The most distinctive residue of this site is a lysine near the start of a lysine-rich helix, with a tyrosine right beside it and more lysines following. It belongs to TonB, the energy transducer from an unclassified Shewanella, shown here as a sequence that may be one domain of the protein. TonB passes energy from the inner membrane to transporters in the outer membrane.

The binder is a 79-residue minibinder, altered below by substitutions tried one after another, each on the best design so far, the parent sequence. Nothing here is measured: the structures are computed, and each change in binding reflects how a structure prediction model scores that variant's interface.

Target sequence: MKILLLFVVVLLATPQISEAKTRNVYGEVVVTDVEANSATHWQRERQEQPVYPIELARGGVQGCSIVSFDISAGGDTENVEVISSVPNKHLGKYTKKIVKKWNWQSVNDEVITSLEKRTFRIDYCLGGESAAATAAQCKAQVLLNCS

Starting binder sequence: MTKEELEKEADEYIDKLMDDDDGLFESLEKAKEVAKIVAKKLGVNEEDLEIILEVALEYYFYENPSEEDFEKGKEKLKQ

Backbone model:
């Protein structure tokens, strides 16, 4: 009976360290529509925050990128161009990869026959040891110059 | 072709490679493989291969900083 309890305690004490690193729980990707006050025909089909690229998180890479692109008549993202990337062009490549996958839906069920050009800012921040500390750091990050 | 034009074409092809693959720059060996693939695609000479290798290695070093550079980067972002 005592030996069985020791085996149970040992099994429960095995650490789950690898799961704590897989999702980068305390990193955020903040998406900002630079032209939010402009009339637009399109909204993203899925407006949730993108997943932080593991390559950036592993290297502790934070910063921001400004991208421009076209929305096709079919609601596809096309012709993505990196306007700025801080701290370097490497971060902008991951931003381009993220934005290329975006799909759009018509705001008013209109038939749209022309391209719509959009400009977005994406911020990447690795915060503190909690979600609250990360949110506070990301609030500061989105106010930084992204040029 | 100028260095800047070559770098731009290399970056554009890297975008295509990244659309289909992850972890292209996770190791020095993989980054060198990316450089070779891009160089073959662009049909470059030996001098231009060095430029493409520099592009790929720059991406590798940003993803794989030394511990010192990682800590410096974190400290700069807090300023």
């Amino acid at each position: 009976m005592k030996i069985l309890l020791l085996f149970v305690v040992v099994l429960l004490a095995t650490p789950q360290i690898s799961e704590a690193k897989t999702r980068n729980v305390y990193g955020e990707v903040v998406v900002t529509d630079v032209e939010a006050n402009s009339a637009t025909h399109w909204q993203r089909e899925r407006q949730e925050q993108p997943v932080y690229p593991i390559e950036l998180a592993r290297g502790g890479v934070q910063g921001c990128s400004i991208v421009s692109f076209d929305i096709s008549a079919g609601g596809d993202t096309e012709n993505v161009e990196v306007i700025s990337s801080v701290p370097n062009k490497h971060l902008g490549k991951y931003t381009k990869k993220i934005v290329k996958k975006w799909n759009w839906q018509s705001v008013n069920d209109e038939v749209i026959t022309s391209l719509e050009k959009r400009t977005f800012r994406i911020d990447y921040c690795l915060g503190g040891e909690s979600a609250a500390a990360t949110a506070a750091q990301c609030k500061a990050q989105v106010l930084l110059n992204c040029s | 072709m100028t260095k800047e034009e070559l770098e731009k074409e290399a970056d554009e092809y890297i975008d295509k490679l990244m659309d289909d693959d992850d972890g292209l720059f996770e190791s020095l060996e993989k980054a060198k493989e990316v450089a070779k693939i891009v160089a073959k695609k662009l049909g470059v000479n030996e001098e231009d291969l060095e430029i493409i290798l520099e592009v790929a290695l720059e991406y590798y070093f940003y993803e794989n900083p030394s511990e010192e550079d990682f800590e410096k980067g974190k400290e700069k972002l807090k300023q």

The lysine is the target's K93. In the starting model, binder helix 1 lines up acids against the target's basic helix: D11 pairs with K89, D15 with K93 and K96, and D19 with K100. M18 sits among them, against K93 and Y94. Binder helix 3 brings Y59, Y62 and E63 to the area around H90, while P65 and F70 lie over the target's glycine loop at G59 and G60.

Mutant 1: Y59W

Y59 is on binder helix 3, where its ring lies against the target's K89, H90 and K93. The substitution exchanges it for the larger, two-ringed tryptophan.

The predicted binding outcome for Y59W, with the parent sequence as the point of comparison, is a large loss. The model no longer settles on a pose it trusts, so there are no new contacts to read. Tryptophan is also aromatic, so the bulkier side chain may simply not fit here. The parent sequence stays as it was.

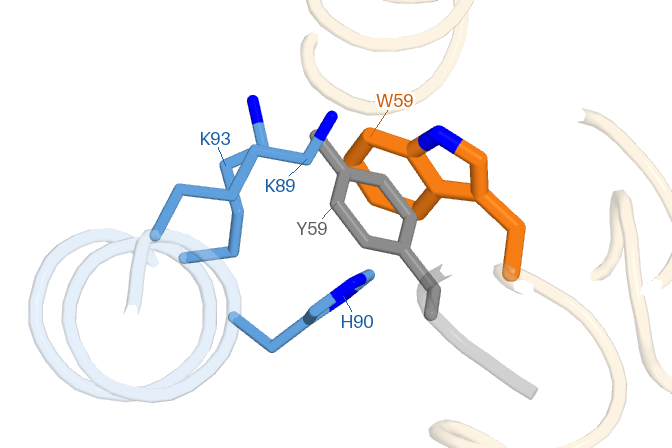
Close-up of Y59W, with the old side chain in gray, the new one in orange and the target's K89, H90 and K93 in blue. Each close-up shows one of several predicted models, with close polar atoms joined by dashes; a bond that most other predictions lack is treated as absent in the text.

Mutant 2: D19E

D19, near the end of binder helix 1, forms a salt bridge with the target's K100 and lies against it. Glutamate keeps the negative charge but adds one carbon of length.

As a result of D19E, predicted affinity decreases sharply. E19 still pairs with K100, yet the whole pose shifts. D11 gains a salt bridge with K93 but no longer rests against it, Y59 leaves K89, and E63 leaves Y94. The extra length may disturb the fit, though the local contacts alone don't explain so large a drop. The parent is unchanged.

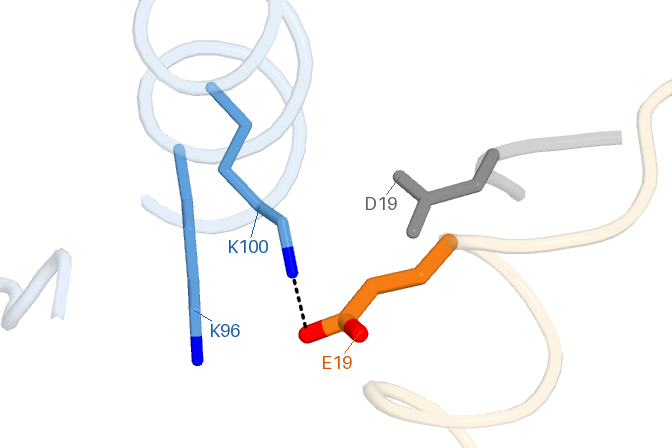
Close-up of D19E with the target's K96 and K100.

Mutant 3: M18Q

M18 sits on binder helix 1 between the acids. Its side chain covers the target's K93 and Y94, and its backbone hydrogen-bonds to K97. Glutamine is similar in length but polar.

Following M18Q, the target is predicted to be bound far worse than by the parent sequence. No reliable pose emerges. The likely reason is polarity: methionine offers a greasy surface to the tyrosine ring and the carbon chain of the lysine, and glutamine does not. The same parent goes forward.

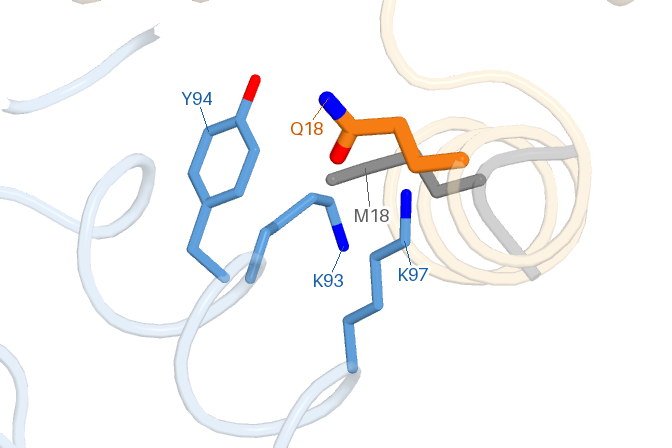
Close-up of M18Q, laid onto the earlier design's pose, with the target's K93, Y94 and K97.

Mutant 4: E63Q

E63, at the end of binder helix 3, touches the target's E55, H90 and Y94 and hydrogen-bonds to the last two. Glutamine has nearly the same shape and can still hydrogen-bond, but it carries no charge.

If E63Q is tested, it should come out well behind the parent sequence, according to the model. The interface is no longer placed with confidence. Because size barely changes, the lost negative charge is the natural suspect, perhaps because it suits a target surface rich in basic residues. The parent remains in place.

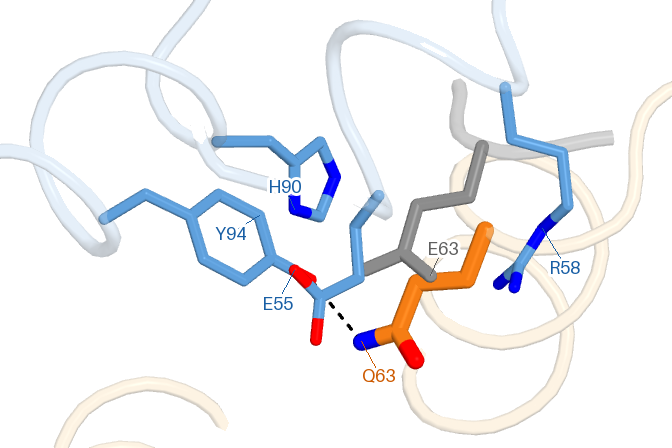
Close-up of E63Q with the target's E55, R58, H90 and Y94.

Mutant 5: D11W

D11 opens the acidic row on binder helix 1. It forms a salt bridge with the target's K89, lies against K93, and hydrogen-bonds to K93 through its backbone. Tryptophan replaces a small acid with a large, neutral aromatic.

For the binder in complex with the target, D11W is predicted to be a strongly affinity-reducing change. The model offers no dependable pose. Losing the charge that faces K89 probably matters, and the added bulk may too; this substitution cannot separate them. The parent sequence is kept.

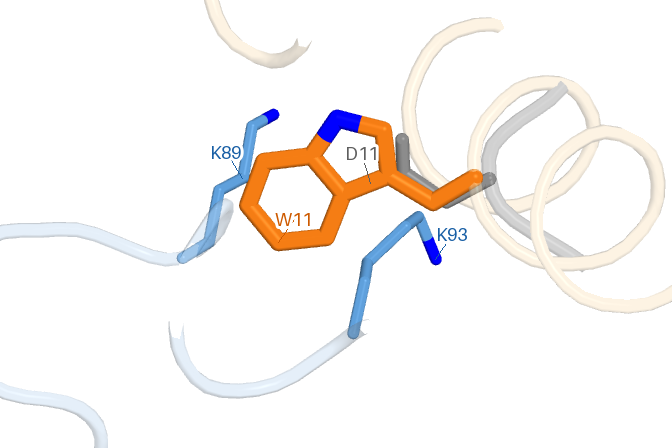
Close-up of D11W, laid onto the earlier design's pose, with the target's K89 and K93.

Mutant 6: D19G

This substitution returns to D19, the partner of the target's K100. Glycine removes the side chain altogether, and with it both the charge and the contact.

The D19G variant of the binder is predicted to engage the target far less strongly than the parent sequence does. Again the binder has no trustworthy placement. Without an acid here, K100 loses its charged partner, and glycine is also known to loosen helices, so either effect could contribute. The parent stands.

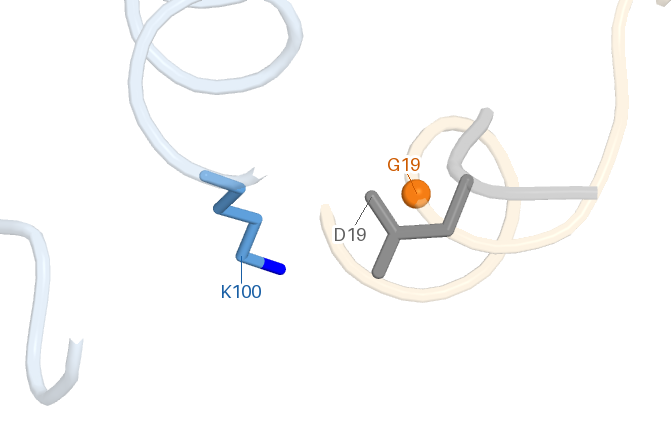
Close-up of D19G with the target's K100.

Mutant 7: F70R

F70 is on binder helix 4, its ring resting on the target's G59 and G60. Arginine is long, flexible and positively charged.

The predicted binding outcome for F70R, compared with the parent sequence, is a gain. R70 now hydrogen-bonds to the backbone of G59 while still lying against G60. Nearby, P65 reaches V61 and L77 reaches V86. Glycines have no side chain to grip, so a group that can bond to their exposed backbone plausibly does more here than a greasy ring. F70R is carried forward, and the parent sequence now has R70.

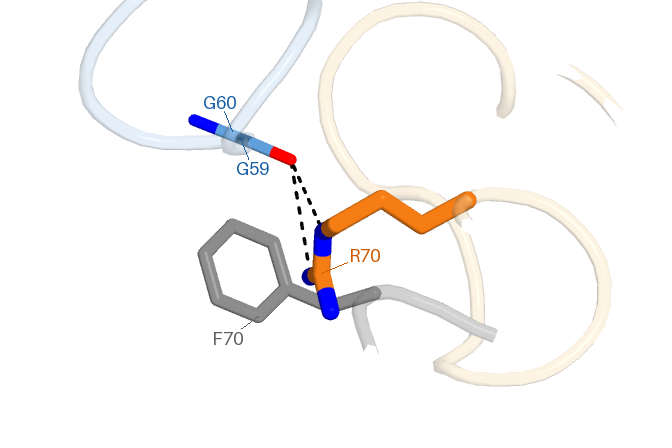
Close-up of F70R with the target's G59 and G60.

Mutant 8: D15W

D15, one turn along helix 1 from D11, forms salt bridges with both K93 and K96 of the target. Tryptophan gives up the charge for a broad aromatic surface.

As a result of D15W, predicted affinity decreases greatly. W15 does lie against K93, but both salt bridges are gone. So are the backbone hydrogen bonds from D11 to K93 and from D21 to K97, along with D19's packing against K100. Contact with one lysine's carbon chain probably cannot replace a charge shared by two. The parent with R70 is retained.

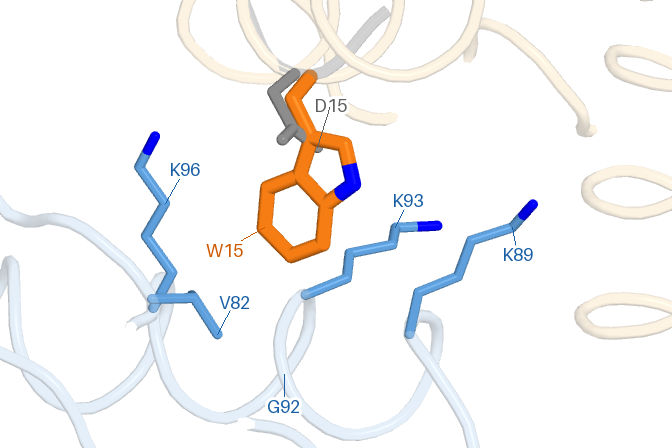
Close-up of D15W, with the old binder laid onto the new pose, and the target's V82, K89, G92, K93 and K96.

Mutant 9: E63K

Position 63 comes up again, where the glutamate meets the target's E55, H90 and Y94. Lysine reverses the charge.

Following E63K, the target is predicted to be bound far worse than by the parent sequence. No convincing pose survives. A positive group facing a largely basic surface is a reasonable explanation, and it agrees with E63Q, where merely neutralizing the charge is also predicted to be very costly. The parent does not change.

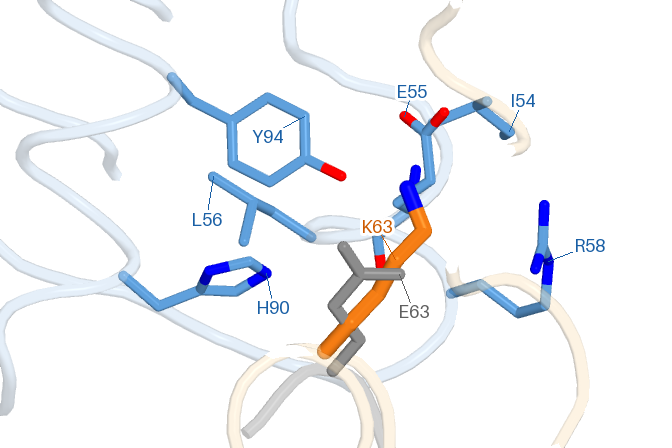
Close-up of E63K, laid onto the earlier design's pose, with the target's I54, E55, L56, R58, H90 and Y94.

Mutant 10: P65R

P65 lies in the loop between binder helices 3 and 4, against the target's G59 and V61. Arginine is far longer, and charged.

If P65R is tested, it should come out far behind the parent sequence, the model suggests. R65 does hydrogen-bond to the backbone of G59 and G60, D15 gains contact with K93, and Y62 gains V61. In exchange, Y59 leaves K89, and the binder's K76 loses its hydrogen bond and its packing at P87. The compact, nonpolar proline seems to suit V61 better, so new hydrogen bonds alone are not enough. The parent keeps P65.

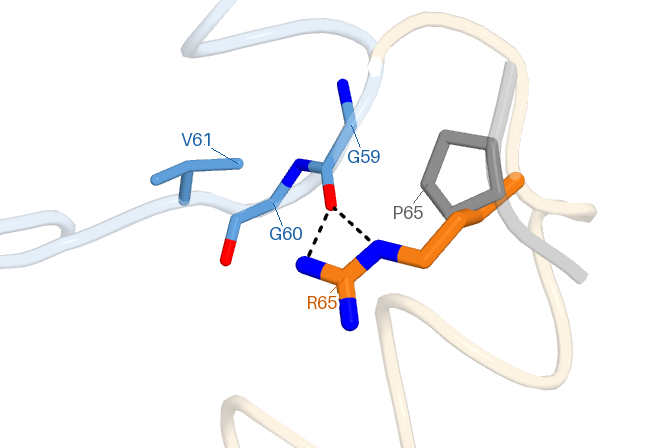
Close-up of P65R, with the old binder laid onto the new pose, and the target's G59, G60 and V61.

Mutant 11: Y62F

Y62, on binder helix 3, rests on the target's N88 and H90. Phenylalanine is the same ring without the hydroxyl.

For the binder in complex with the target, Y62F is predicted to be an affinity-enhancing change. F62 keeps N88 and H90 and adds L56, V61, L91 and Y94. D15 also gains contact with K93, while Y59 leaves K89 and E63 leaves H90. Most of the new neighbors are nonpolar or aromatic, which plausibly favors a ring with no polar group to bury. Y62F is carried forward, so the parent now has both R70 and F62.

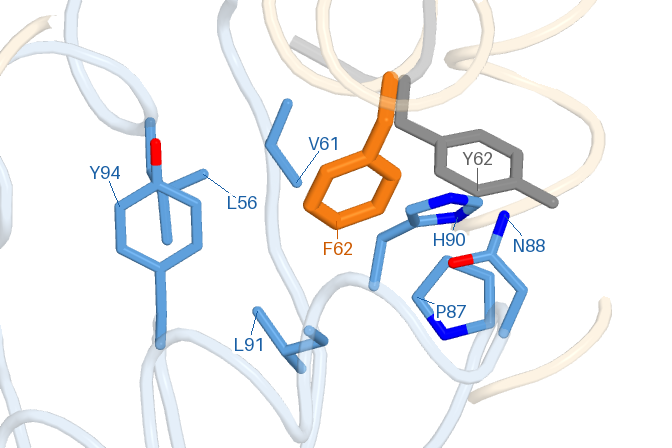
Close-up of Y62F with the target's L56, V61, P87, N88, H90, L91 and Y94.

Mutant 12: M18F

M18 still covers the target's K93 and Y94 and holds K97 through its backbone. Phenylalanine keeps the side chain nonpolar but makes it aromatic.

The M18F variant of the binder is predicted to engage the target about as strongly as the parent sequence does. F18 touches K93, Y94 and K97, and the backbone bond remains. D11 gains a salt bridge with K93, Y59 a hydrogen bond to K93, and F62 contact with P87; D15 loses its packing on K93. One nonpolar side chain apparently stands in for another. The parent keeps M18.

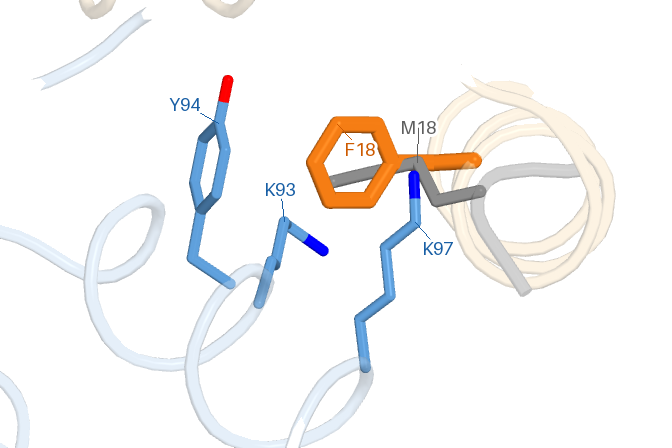
Close-up of M18F with the target's K93, Y94 and K97.

Mutant 13: D19E

The substitution from mutant 2 is repeated, now in the parent with R70 and F62. D19 again pairs with the target's K100.

The predicted binding outcome for D19E, with this parent as the point of comparison, is a wash. E19 keeps the salt bridge and the packing, Y59 gains a hydrogen bond to K93, and F62 reaches P87. The charge is preserved, and this background appears to accommodate the extra length; the contacts don't show why the first one doesn't. D19 stays in the parent.

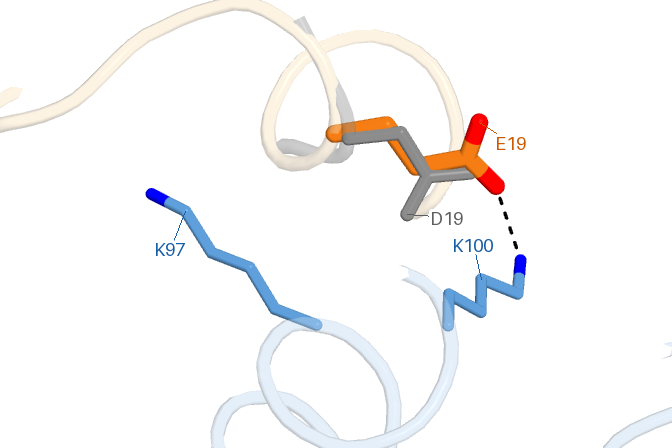
Close-up of D19E with the target's K97 and K100.

Mutant 14: G73F

G73, on binder helix 4, only just reaches the target's P87. Phenylalanine puts a large ring where there is no side chain.

As a result of G73F, predicted affinity holds, about level with the parent. F73 lies against P87, and Y59 gains a hydrogen bond to K93. However, F62 leaves Y94 and L77 leaves Q141. The new nonpolar contact may be offset by those lost elsewhere. The parent keeps G73.

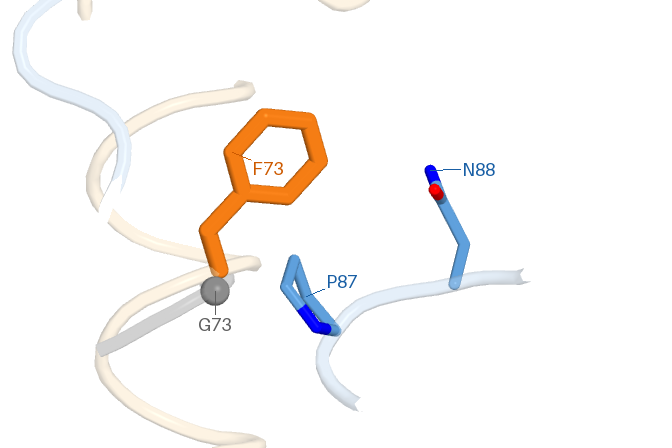
Close-up of G73F with the target's P87 and N88.

Mutant 15: P65Y

P65 still sits against the target's G59 and V61. Tyrosine brings a large ring with a hydroxyl.

Following P65Y, the target is predicted to be bound far worse than by the parent sequence. Y65 has only marginal contact with G59 and none with V61. E63, through its backbone, and N64 gain hydrogen bonds to R58, but G23 loses its backbone bond to E55, R70 leaves G60, and D15 leaves K93. As with arginine, the larger side chain probably doesn't fit where the compact proline does. The parent is unchanged.

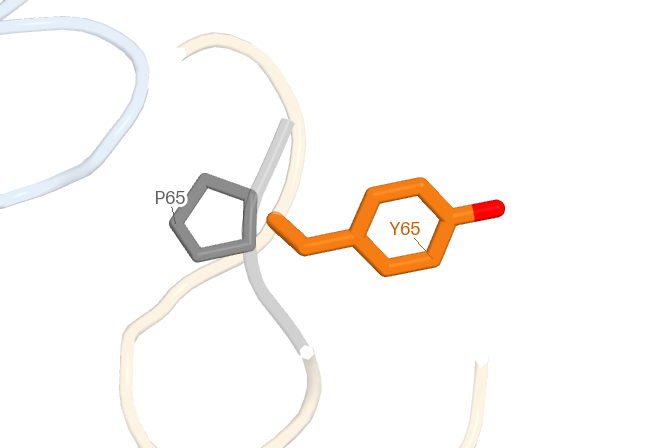
Close-up of P65Y, with the old binder laid onto the new pose; no target residue is close enough to be drawn.

Mutant 16: R70Y

R70 hydrogen-bonds to the backbone of the target's G59 and lies against G60. Tyrosine restores an aromatic ring, this time with a hydroxyl.

If R70Y is tested, it should come out behind the parent sequence, by the model's estimate. Y70 touches the target's R23, G59 and G60, but the backbone hydrogen bond is gone and the pose shifts. New hydrogen bonds form at Y59, E63 and N64, while G23 loses its bond to E55, P65 its contact with V61, and K76 its bond to the backbone of P87. Ring contact with the glycines again seems a weaker substitute for arginine's bond. The parent keeps R70.

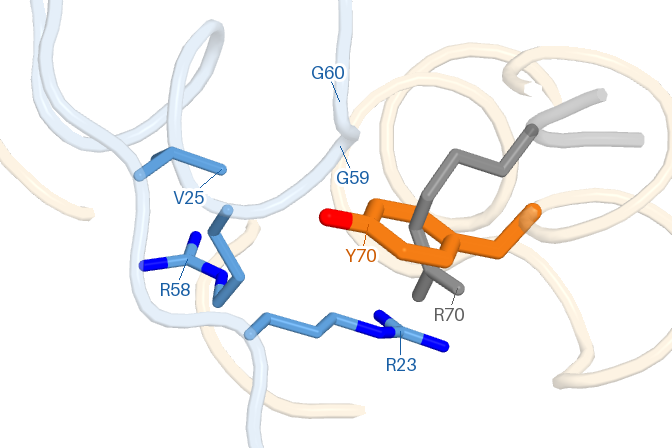
Close-up of R70Y, with the old binder laid onto the new pose, and the target's R23, V25, R58, G59 and G60.

The best design overall is therefore the starting binder with F70R and Y62F, predicted to bind far better than the start.

Final binder sequence: MTKEELEKEADEYIDKLMDDDDGLFESLEKAKEVAKIVAKKLGVNEEDLEIILEVALEYYFFENPSEEDREKGKEKLKQ

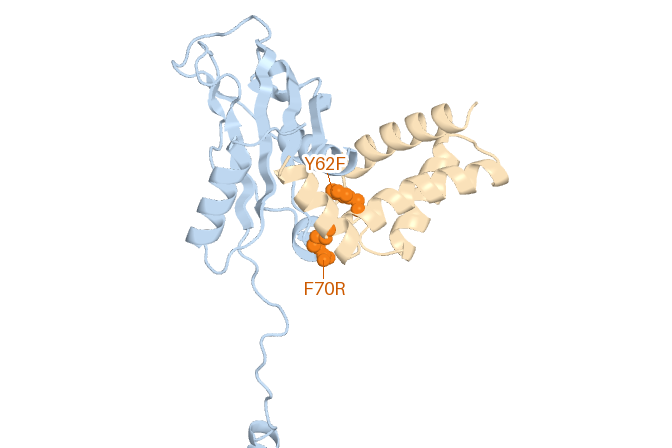
The whole final complex, with the target in pale blue, the binder in pale orange and the side chains that differ from the start as orange spheres.

What this target wants from a binder

The predictions favor a row of acids along the target's lysine-rich helix. D11 and D15 face K89, K93 and K96, and tryptophan at either is predicted to be very costly. At 19, facing K100, an acid is favored over glycine; aspartate is the safer choice, since glutamate is level in the later parent but far worse in the first. Between the acids, position 18 favors a nonpolar side chain, methionine or phenylalanine, over glutamine.

Around H90 and Y94, the predictions favor tyrosine over tryptophan at 59, phenylalanine over tyrosine at 62, and a negative charge at 63. At the glycine loop they favor arginine at 70, which can bond to backbone, over either aromatic tried. Position 65 favors a compact proline, and a larger side chain there is best avoided even when it finds new hydrogen bonds. Position 73 tolerates a large ring without benefit.

The broader lesson is to match charge to the lysines, nonpolar surface to the patch around L56, V61 and L91, and hydrogen bonding to the bare glycine backbone, and to judge each new contact against what the rest of the interface gives up for it.